# Lecture Notes: Building a Minibinder against Wall-Associated Receptor Kinase-Like 2

The target is wall-associated receptor kinase-like 2 from Caryophyllales, possibly a single domain of it.

Target sequence: MGQNQVKNKNKNKNKNKNRPMFESKEEYFIKNGGILLEKQIALSQGQHKGAGQLKIFSSREIEQVTENYNPGLIVGSSMRTTIYKATLEGRIVAIKCPLQLEPEPDIELIDLFLTEASTSLVMNHYNMVKLYGCCLETFIPILVYEFLSSGGLFQCLHDNVASSKCIKWEDRLRVATDIAYALSYMHNALLKPLVHRDVRSLSVLLDDSLRGKLANFGYSVSITPGETPQRFPVEGTPGYIDPEYVETQEVTDKCDVYSFGVFMLELLTRRQPLEMARDGPDLVDVFVSAVEKNCMMEIIDSEVLGEASRDEIQRVAQLALLCVAKKGAERPTMIDVVGELWNIQGRDKK

Starting binder sequence: DIAEKIYYALIEIIDILISILEYKQRKDKDKRSRKSYRNERLILKLKYFKKTLKREYKKYKGSKKLLIYIQIAVSRFLDDTYFYY

Computed backbone of the complex, before any changes:
């Protein structure tokens, strides 16, 4: 749907004079679409069933619903991206755009966005943030996601002045279970296992019922089971990263199990994995030391202590400690983790 | 050794950037403008980035892993998304 640009003589003149070294909308569409197709083929070897479900938006549609990228619609950002809340085709969406619309090349950001899009397109799970569509005719593609009204889990846990609600232990445990389901799905239910590589509270969004939705798929990689482990440059977040992965650069599903373990410790303690207010050991080390000294309850969040039984806290802590074992082979699978979380919530109690 | 040189260069650049942004904030008479808000957020992100780098340096100084952790910290600084609602 870029025909409007092809027939405009004045745009062609302005494009040549005002666009040194940069391509037209049609060229961006072809380039971005080609990269996306290549990534889709690599993920599913052409078996992607959602190809007809991807909605392609024009840059004009994006400009309209964002009111020409109105800063008043911004609901989130990073150093390289801006997220707008908008209404599109009768639904509330989150529109992820590059922070700067300048024509400077950023091949790394293009690759990150299209990895996120391709990964999102092969997945269909209730506990994942849904990609509705994208715009491919911009220099850096634009991604259109469902909007999640309760925001990010990280802010709920750690922002003392946030407008977000204080999340109760019952909800934390449900969110942990939601994310465990999503990770089990990524590892087991697809043609090739996908490893997320960035599991943390900042990668978890919350819907209006406080259900967890996993996000941030731009660092995800597909692995081939039964072959020599593939090596990838280390990606992740300090305090959550599997130390075995750092040492070997080999990616396995156990990378995500370790990070999920740290995430469970974060939920229990309401402490960030790296203490930023003072120099000190990371959360895993703090937690292990507290267990060794028989003072684990002293580091549990007071709201968890007021809600959860001692047995429930101990079982979640034990599960988290299994997940952060130094060797991935000693860690449970995410299937095992889901099962234990169900048991803790009384599903196996008679 | 190379990781150490990169670390010190990053810290120096971050400190310069923070100083420039803080100077701009003191001169900005409209503290509620969107430009002023974005500058405040950037100062906070740079301070978190600096703290992260210092922590990784202290933990991994002399290790071949230091460069890996510097690269990760840069990636997080660039791509961590914070929501405002």
């Amino acid at each position: 749907m870029g025909q409007n640009q092809v027939k405009n003589k004045n745009k062609n003149k302005n494009k040549n004079k005002n666009r040194p070294m940069f391509e037209s909308k049609e060229e961006y569409f072809i380039k971005n679409g080609g990269i996306l197709l290549e990534k889709q083929i690599a993920l599913s070897q052409g078996q992607h069933k959602g190809a007809g479900q991807l909605k392609i938006f024009s840059s004009r549609e994006i400009e309209q619903v964002t009111e020409n990228y109105n800063p008043g619609l911004i609901v989130g950002s990073s150093m390289r991206t801006t997220i707008y809340k908008a209404t599109l085709e009768g639904r509330i969406v989150a529109i992820k755009c590059p922070l700067q619309l300048e024509p400077e090349p950023d091949i790394e950001l293009i690759d990150l966005f299209l990895t996120e899009a391709s990964t999102s397109l092969v997945m269909n799970h209730y506990n994942m943030v849904k990609l509705y569509g994208c715009c491919l005719e911009t220099f850096i593609p634009i991604l259109v996601y469902e909007f999640l009204s309760s925001g990010g889990l990280f802010q709920c846990l750690h922002d003392n002045v946030a407008s977000s609600k204080c999340i109760k232990w019952e909800d934390r445990l449900r969110v942990a279970t939601d994310i465990a389901y999503a990770l089990s799905y990524m590892h087991n239910a697809l043609l090739k296992p996908l490893v997320h590589r960035d599991v943390r509270s900042l990668s978890v969004l919350l819907d209006d019922s406080l259900r967890g939705k996993l996000a941030n798929f731009g660092y995800s990689v597909s692995i081939t089971p039964g072959e020599t482990p593939q090596r990838f440059p280390v990606e992740g977040t300090p305090g959550y990263i599997d130390p075995e992965y750092v040492e070997t650069q080999e990616v396995t599903d156990k990378c995500d199990v370790y990070s999920f373990g740290v995430f469970m410790l974060e939920l229990l303690t309401r402490r960030q994995p790296l203490e930023m207010a003072r120099d000190g050991p990371d959360l895993v080390d703090v937690f292990v030391s507290a267990v060794e000294k028989n003072c684990m309850m002293e580091i549990i969040d007071s709201e968890v202590l007021g809600e959860a039984s001692r047995d429930e806290i101990q079982r979640v802590a034990q599960l988290a400690l299994l997940c952060v074992a130094k060797k991935g082979a000693e860690r449970p699978t995410m299937i095992d983790v889901v099962g234990e979380l169900w048991n803790i919530q009384g599903r196996d109690k008679k | 050794d190379i990781a150490e040189k990169i670390y010190y260069a990053l810290i120096e650049i971050i400190d310069i950037l923070i100083s420039i942004l803080e100077y701009k904030q003191r001169k900005d008479k409209d503290k509620r403008s969107r430009k002023s808000y974005r500058n405040e957020r950037l100062i906070l992100k740079l301070k978190y980035f600096k703290k992260t780098l210092k922590r990784e340096y202290k933990k991994y100084k002399g290790s071949k892993k230091l460069l890996i952790y510097i690269q990760i910290a840069v990636s997080r600084f660039l791509d961590d998304t914070y929501f405002y609602y």

Every structure in these notes is a computer prediction, and so is every verdict on binding; nothing here has been measured in a laboratory.

## Trial 1: Arg34Leu and Arg55Tyr

Both mutations fall on the binder's helix 2. Together they are predicted to boost binding, so this design becomes the parent. At position 34 there is little to see: arginine sits at the edge of the target's Pro71 and Gly72, and leucine only grazes Ile74. Position 55 changes more. The arginine lies against the target's Leu274 and hydrogen-bonds to the backbone of Gly280 and Pro281; the tyrosine keeps Leu274 and adds packing and a hydrogen bond to Asp282. Tyrosine probably suits this spot because it offers both an aromatic face and a polar hydroxyl. Elsewhere, the binder's Tyr37 and Arg41 both reach the target's Asp159, while Lys59 loses its salt bridge with Asp282. The pair was tested together, so the gain cannot be assigned to either mutation alone.

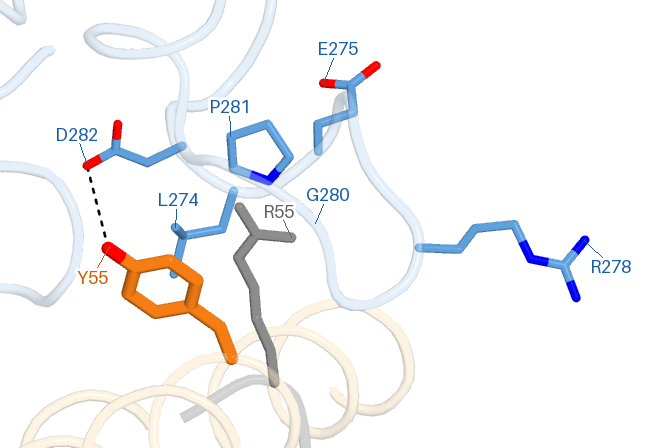
Close-up of Arg55Tyr with the old side chain in gray, the new one in orange, and the target's Leu274, Glu275, Arg278, Gly280, Pro281 and Asp282 in blue. In every panel, a dashed line is a polar contact in that particular model; some don't hold up in repeat predictions, and the text doesn't count them.

## Trial 2: Tyr55Lys and Leu78Lys

This pair places one lysine on helix 2 and another on helix 3. It is predicted to diminish binding, and the parent stays. Lys55 does not lack contacts: it still packs on the target's Leu274 and forms a salt bridge with Asp282. At position 78, leucine packs on the target's Met79 and Arg80. Lysine loses the Met79 packing and sits close to Arg80, a like charge, although it also pairs with Glu108. That crowding of positive charge may contribute to the loss. The binder's Tyr37 and Arg41 also let go of Asp159.

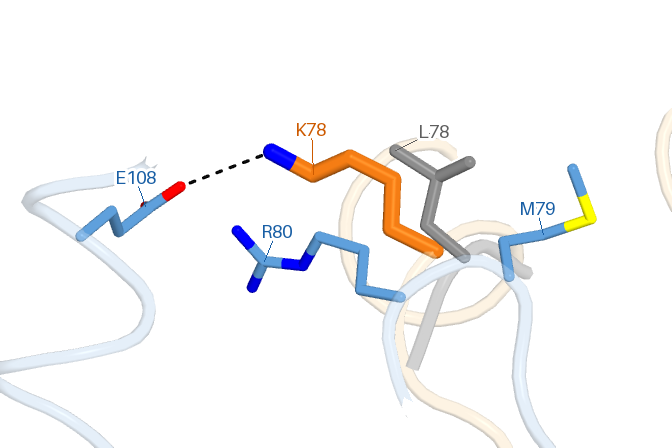
Close-up of Leu78Lys with the target's Met79, Arg80 and Glu108.

## Trial 3: Lys58Arg and Tyr84Pro

One mutation is on helix 2, the other in the binder's C-terminal loop. Binding is predicted to diminish strongly, and the parent is kept. Position 58 is a minor contact near the target's Asp279 and Gly280, where arginine gains a hydrogen bond to the backbone of Gly280. Tyr84 does far more: it packs along the target's Ile74, Val75, Gly76 and Ser77, hydrogen-bonds to Ser77, and pairs backbone to backbone with Val75. Pro84 has none of these contacts and touches Gly152 and Leu205 instead, as the whole binder shifts. Proline has no backbone N–H to give, which may be part of why the strand-like pairing disappears.

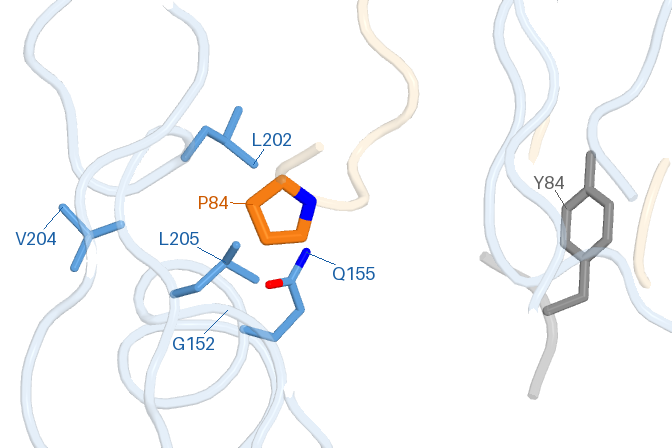
Close-up of Tyr84Pro, the old binder laid onto the new pose, with the target's Gly152, Gln155, Leu202, Val204 and Leu205.

## Trial 4: Tyr55Trp and Arg76Tyr

Two interface residues receive new aromatic side chains here, and binding is predicted to diminish strongly. The parent does not change. In the parent, Tyr55 packs on the target's Leu274 and Asp282. Arg76, on helix 3, is a hub: it forms a salt bridge with Glu235, hydrogen-bonds to Tyr219 and to the backbone of Gly236, and packs beside Thr237. With both mutations, the prediction no longer settles on a trustworthy placement, so there are no new contacts to interpret. Tyrosine cannot supply arginine's positive charge, which may matter next to Glu235, but the pair leaves the blame undivided.

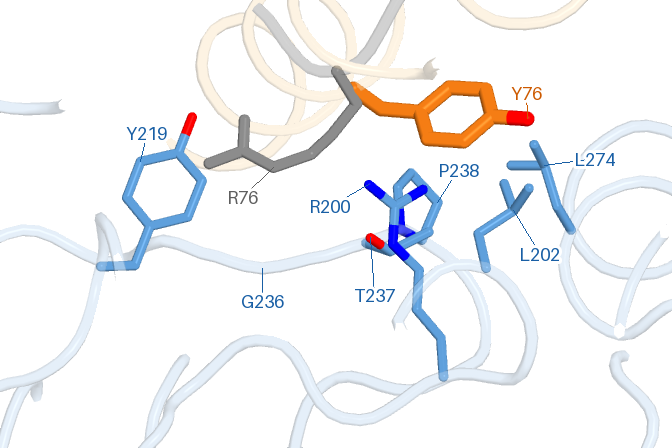
Close-up of Arg76Tyr with the target's Arg200, Leu202, Tyr219, Gly236, Thr237, Pro238 and Leu274.

## Trial 5: Leu42Asp and Lys58Glu

Two helix 2 residues become acidic. The prediction is diminished binding, and the parent remains in place. Neither site is strongly engaged beforehand: Leu42 brushes the target's Met79, and Lys58 lies near Asp279 and Gly280. Both new side chains lose even that. A negative charge beside Asp279 is likely to be unwelcome, and an aspartate offers little to a methionine. Further along the helix, the binder's Tyr48 also gives up its packing on Leu274 and its hydrogen bond to that residue's backbone.

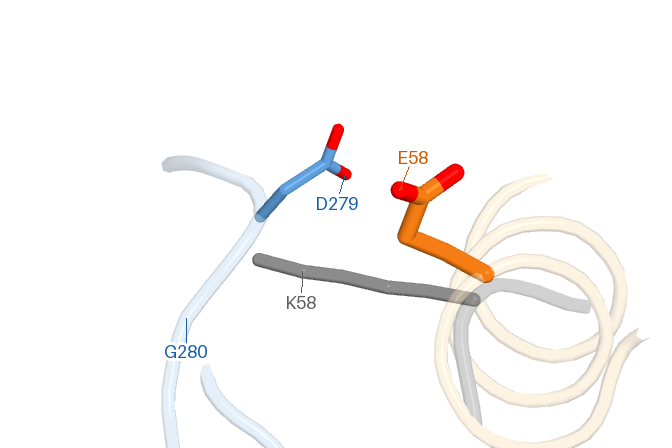
Close-up of Lys58Glu with the target's Asp279 and Gly280.

## Trial 6: Lys58Leu and Asp79Asn

This trial removes one charge from helix 2 and one from the end of helix 3. It is predicted to diminish binding, so the parent is retained. Leu58 loses the light contact that lysine makes. At position 79, aspartate forms a salt bridge with the target's Arg80; asparagine replaces it with hydrogen bonds to Arg80 and Tyr219. Trading a charged pair for neutral hydrogen bonds may weaken the hold on Arg80. The binder's Arg76 also loses its salt bridge with Glu235, so several small changes coincide.

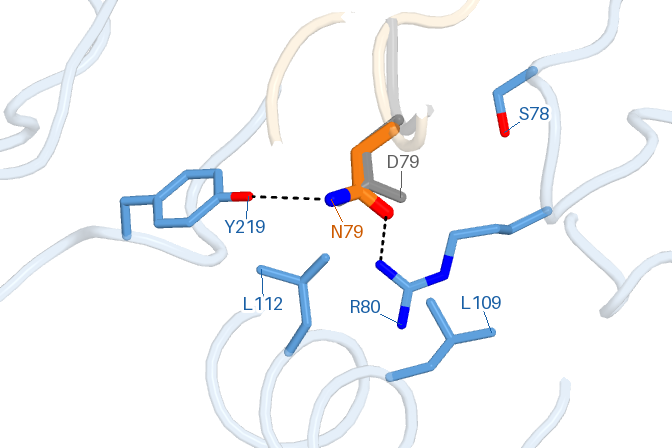
Close-up of Asp79Asn with the target's Ser78, Arg80, Leu109, Leu112 and Tyr219.

## Trial 7: Tyr48His and Asp80Tyr

Here a helix 2 tyrosine and a loop aspartate are replaced. Binding is predicted to diminish strongly, and the parent stands. Tyr48 packs on the target's Gln272 and Leu274 and hydrogen-bonds to the backbone of Leu274. Asp80 forms a salt bridge with Arg200 and packs on Leu202. The mutated binder has no dependable predicted position, so its contacts cannot be read. Losing the negative charge opposite Arg200 is a plausible cost, though the histidine may share responsibility.

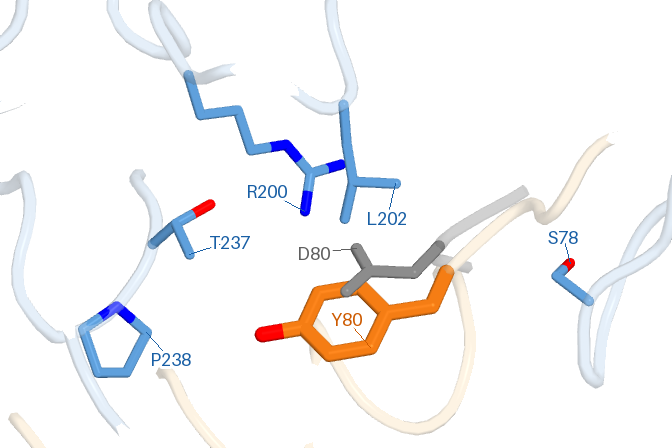
Close-up of Asp80Tyr with the target's Ser78, Arg200, Leu202, Thr237 and Pro238.

## Trial 8: Tyr8Glu and Tyr85Asn

The first mutation is on helix 1, away from the target, and the second is at the binder's last residue. Binding is predicted to stay about the same, and the parent is not replaced. Position 8 has no lasting target contact before or after. Tyr85 packs on the target's Val75, Phe147, Leu148, Ser149 and Gly151, with a hydrogen bond to the backbone of Leu148. Asn85 gives up most of that surface but hydrogen-bonds to the backbone of Ser150 and Gly152. These polar contacts may offset the lost packing, suggesting that the chain's end tolerates change.

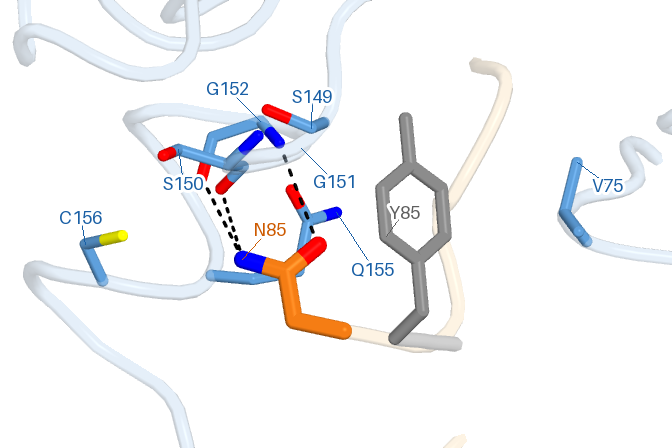
Close-up of Tyr85Asn with the target's Val75, Ser149, Ser150, Gly151, Gly152, Gln155 and Cys156.

## Trial 9: Gln71Arg and Tyr82Trp

Helix 3 gains a charge and the C-terminal loop a larger aromatic. Binding is predicted to improve, and this design becomes the new parent. Gln71 has no steady partner, whereas Arg71 forms a salt bridge with the target's Glu235 and hydrogen-bonds to the backbone of Val234. Trp82 keeps the backbone pairing with Ser77 and the packing on Phe154; it leaves Leu202 but spreads onto Gln155 and Asp159. New charge pairing and a broader aromatic surface could both help, and the trial does not separate them.

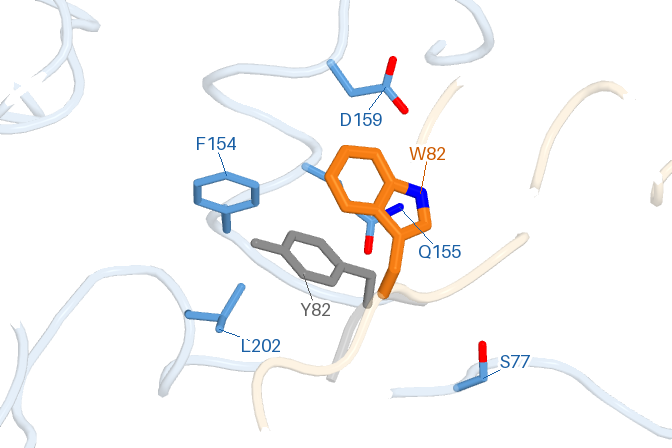
Close-up of Tyr82Trp with the target's Ser77, Phe154, Gln155, Asp159 and Leu202.

## Trial 10: Arg76Leu and Phe83Pro

Both positions touch the target in the parent. The pair is predicted to diminish binding strongly, leaving the parent unchanged. Leu76 packs on the target's Pro238 and Leu274 but abandons arginine's polar network around Tyr219, Glu235 and Gly236. Phe83 packs on Ile83 and Leu205, and its backbone hydrogen-bonds to Gln155; Pro83 keeps only packing on Gln155. A greasy side chain cannot replace arginine's charge, a likely cost, but the proline may contribute as well.

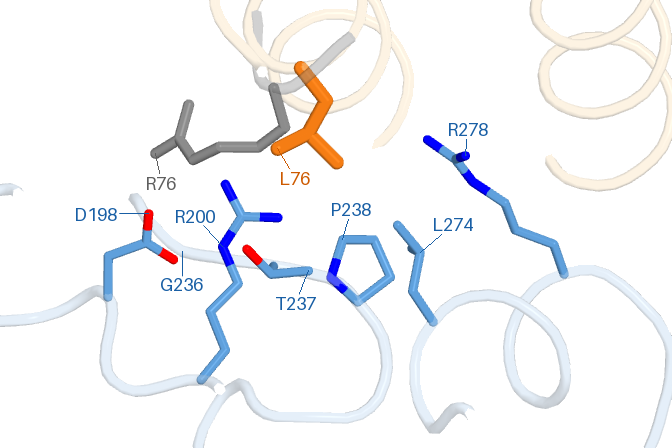
Close-up of Arg76Leu with the target's Asp198, Arg200, Gly236, Thr237, Pro238, Leu274 and Arg278.

## Trial 11: Tyr55Lys and Leu78Phe

Lysine returns at position 55, now with phenylalanine at 78. Binding is predicted to diminish, and the parent holds. Lys55 packs on the target's Leu274 and Glu275 and hydrogen-bonds to the backbone of Glu275 and Gly280, but loses contact with Asp282. Phe78 preserves leucine's contacts with Ser78, Met79 and Arg80. The loss of the aromatic ring at 55 is one possible reason, while the contacts at 78 do not reveal a problem.

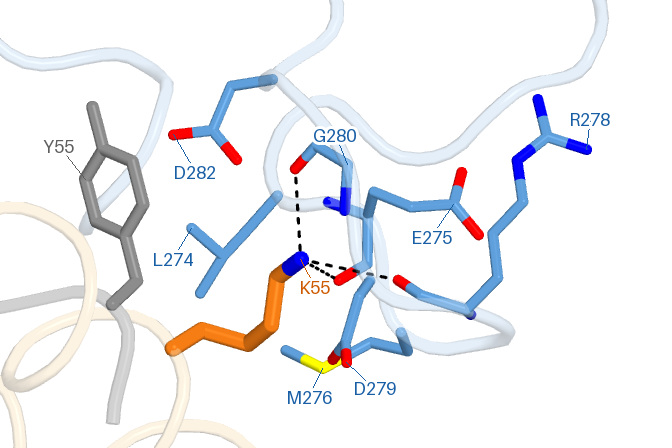
Close-up of Tyr55Lys with the target's Leu274, Glu275, Met276, Arg278, Asp279, Gly280 and Asp282.

## Trial 12: Tyr48Phe and Arg71Asn

One mutation removes a hydroxyl, the other a charge. The result is a strong predicted drop in binding, and the parent carries on. Phe48 loses the hydrogen bond to the backbone of the target's Leu274 and moves its packing from Gln272 and Leu274 to Met276. Asn71 makes no steady contact, so the links to Val234 and Glu235 vanish. Phenylalanine cannot make tyrosine's side-chain hydrogen bond, and that may matter here, but two sites lose contacts at once.

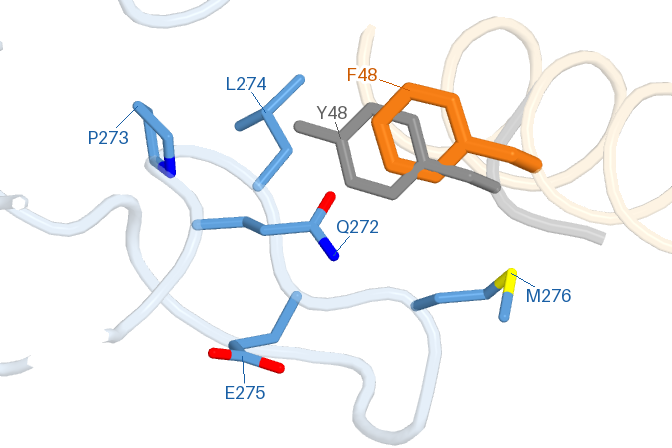
Close-up of Tyr48Phe with the target's Gln272, Pro273, Leu274, Glu275 and Met276.

## Trial 13: Tyr37Glu and Phe83Leu

This pair alters helix 2 and the C-terminal loop. Predicted binding is essentially unchanged, and the parent is not displaced. Glu37 loses tyrosine's hydrogen bond to the target's Asp159 and packs on Val161. Leu83 gives up Ile83, Leu205 and the backbone hydrogen bond to Gln155, touching Gly151 instead. The contacts suggest a loss that the prediction does not show; perhaps leucine's remaining hydrophobic character helps position 83 tolerate the change.

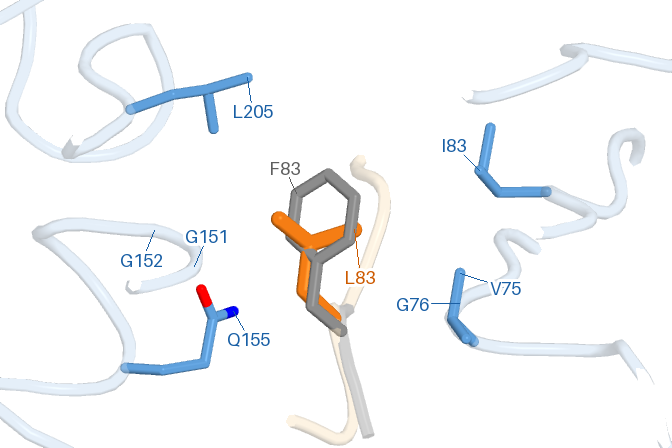
Close-up of Phe83Leu with the target's Val75, Gly76, Ile83, Gly151, Gly152, Gln155 and Leu205.

## Trial 14: Lys45Ile and Tyr84Leu

A lightly engaged helix 2 lysine and a well-buried loop tyrosine both become aliphatic. Binding is predicted to diminish, and the parent persists. Lys45 only grazes the target's Met79, and Ile45 makes no steady contact. Leu84 retains the backbone pairing with Val75 and packing on Ile74 and Val75, but loses Gly76, Ser77 and the hydrogen bond to Ser77. Leucine has neither tyrosine's ring nor its hydroxyl, which probably accounts for the lost contacts.

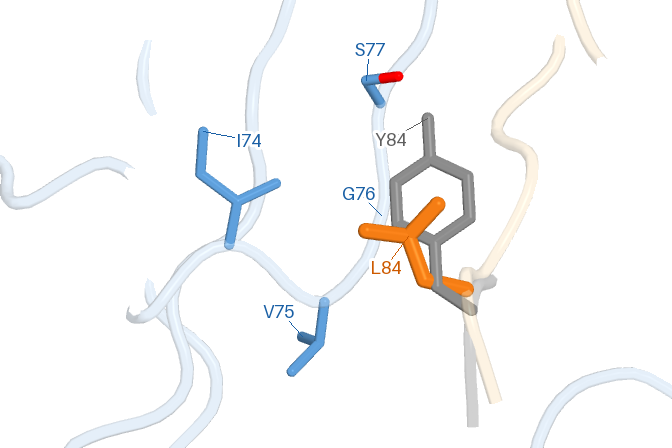
Close-up of Tyr84Leu with the target's Ile74, Val75, Gly76 and Ser77.

## Trial 15: Tyr69Phe and Ile72Leu

Two neighboring helix 3 residues are adjusted while staying hydrophobic or aromatic. Binding is predicted to improve, and the design becomes the parent. Tyr69 packs on the target's Val246; Phe69 keeps that contact and adds Ile241. Ile72 touches Val234, Pro238 and Ile241, while Leu72 keeps Pro238 and moves onto Glu235. Removing a hydroxyl that has no recorded polar partner may favor this greasy patch. The two mutations share the credit.

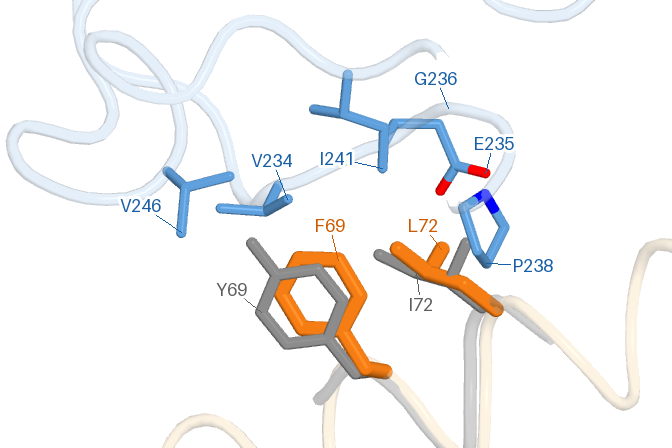
Close-up of Ile72Leu and Tyr69Phe with the target's Val234, Glu235, Gly236, Pro238, Ile241 and Val246.

## The Final Design

The best design is the one from trial 15. It carries Arg34Leu, Arg55Tyr, Tyr69Phe, Gln71Arg, Ile72Leu and Tyr82Trp, and is predicted to bind far better than the starting binder.

Final binder sequence: DIAEKIYYALIEIIDILISILEYKQRKDKDKRSLKSYRNERLILKLKYFKKTLKYEYKKYKGSKKLLIFIRLAVSRFLDDTWFYY

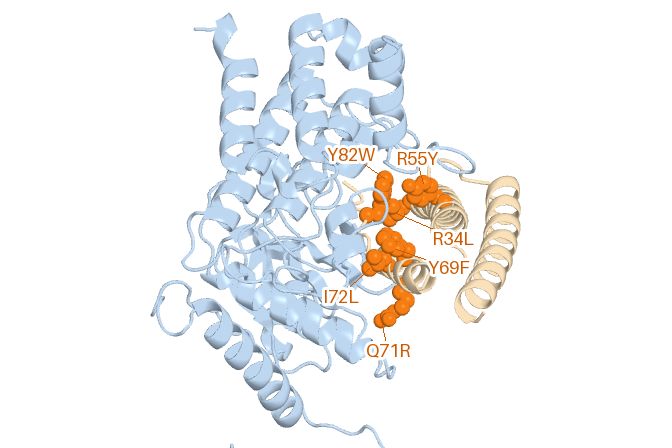
The whole final complex, with the target in pale blue, the binder in pale orange, and the side chains that differ from the start as orange spheres.

## What This Target Wants from a Binder

The predictions favor a C-terminal loop that lines up with the target's Ile74 to Ser77. Tyrosine at binder position 84 looks best there: proline and leucine both appear in weaker designs, though each had a partner mutation. Tryptophan at 82 belongs to an improved pair. Position 83 seems to accept phenylalanine or leucine, while proline is a risk, and position 85 appears forgiving.

On helix 3, the predictions favor arginine at 76, amid Tyr219, Glu235 and Gly236; tyrosine and leucine there both accompany large losses. Aspartates at 79 and 80 suit the target's Arg80 and Arg200. Leucine at 78 is the safest choice seen, and hydrophobic residues at 69 and 72 fit the patch around Pro238, Ile241 and Val246. Arginine at 71 is promising beside Glu235.

On helix 2, tyrosines at 48 and 55 are favored around Leu274, since every replacement tried appears in a weaker design. Lysine at 58 is worth keeping, though its contacts are slight. What to avoid is loss of charge opposite the target's charged residues, acidic side chains near Asp279, and proline in the C-terminal loop. Because the mutations were tested in pairs, these remain leanings rather than proven rules for single positions.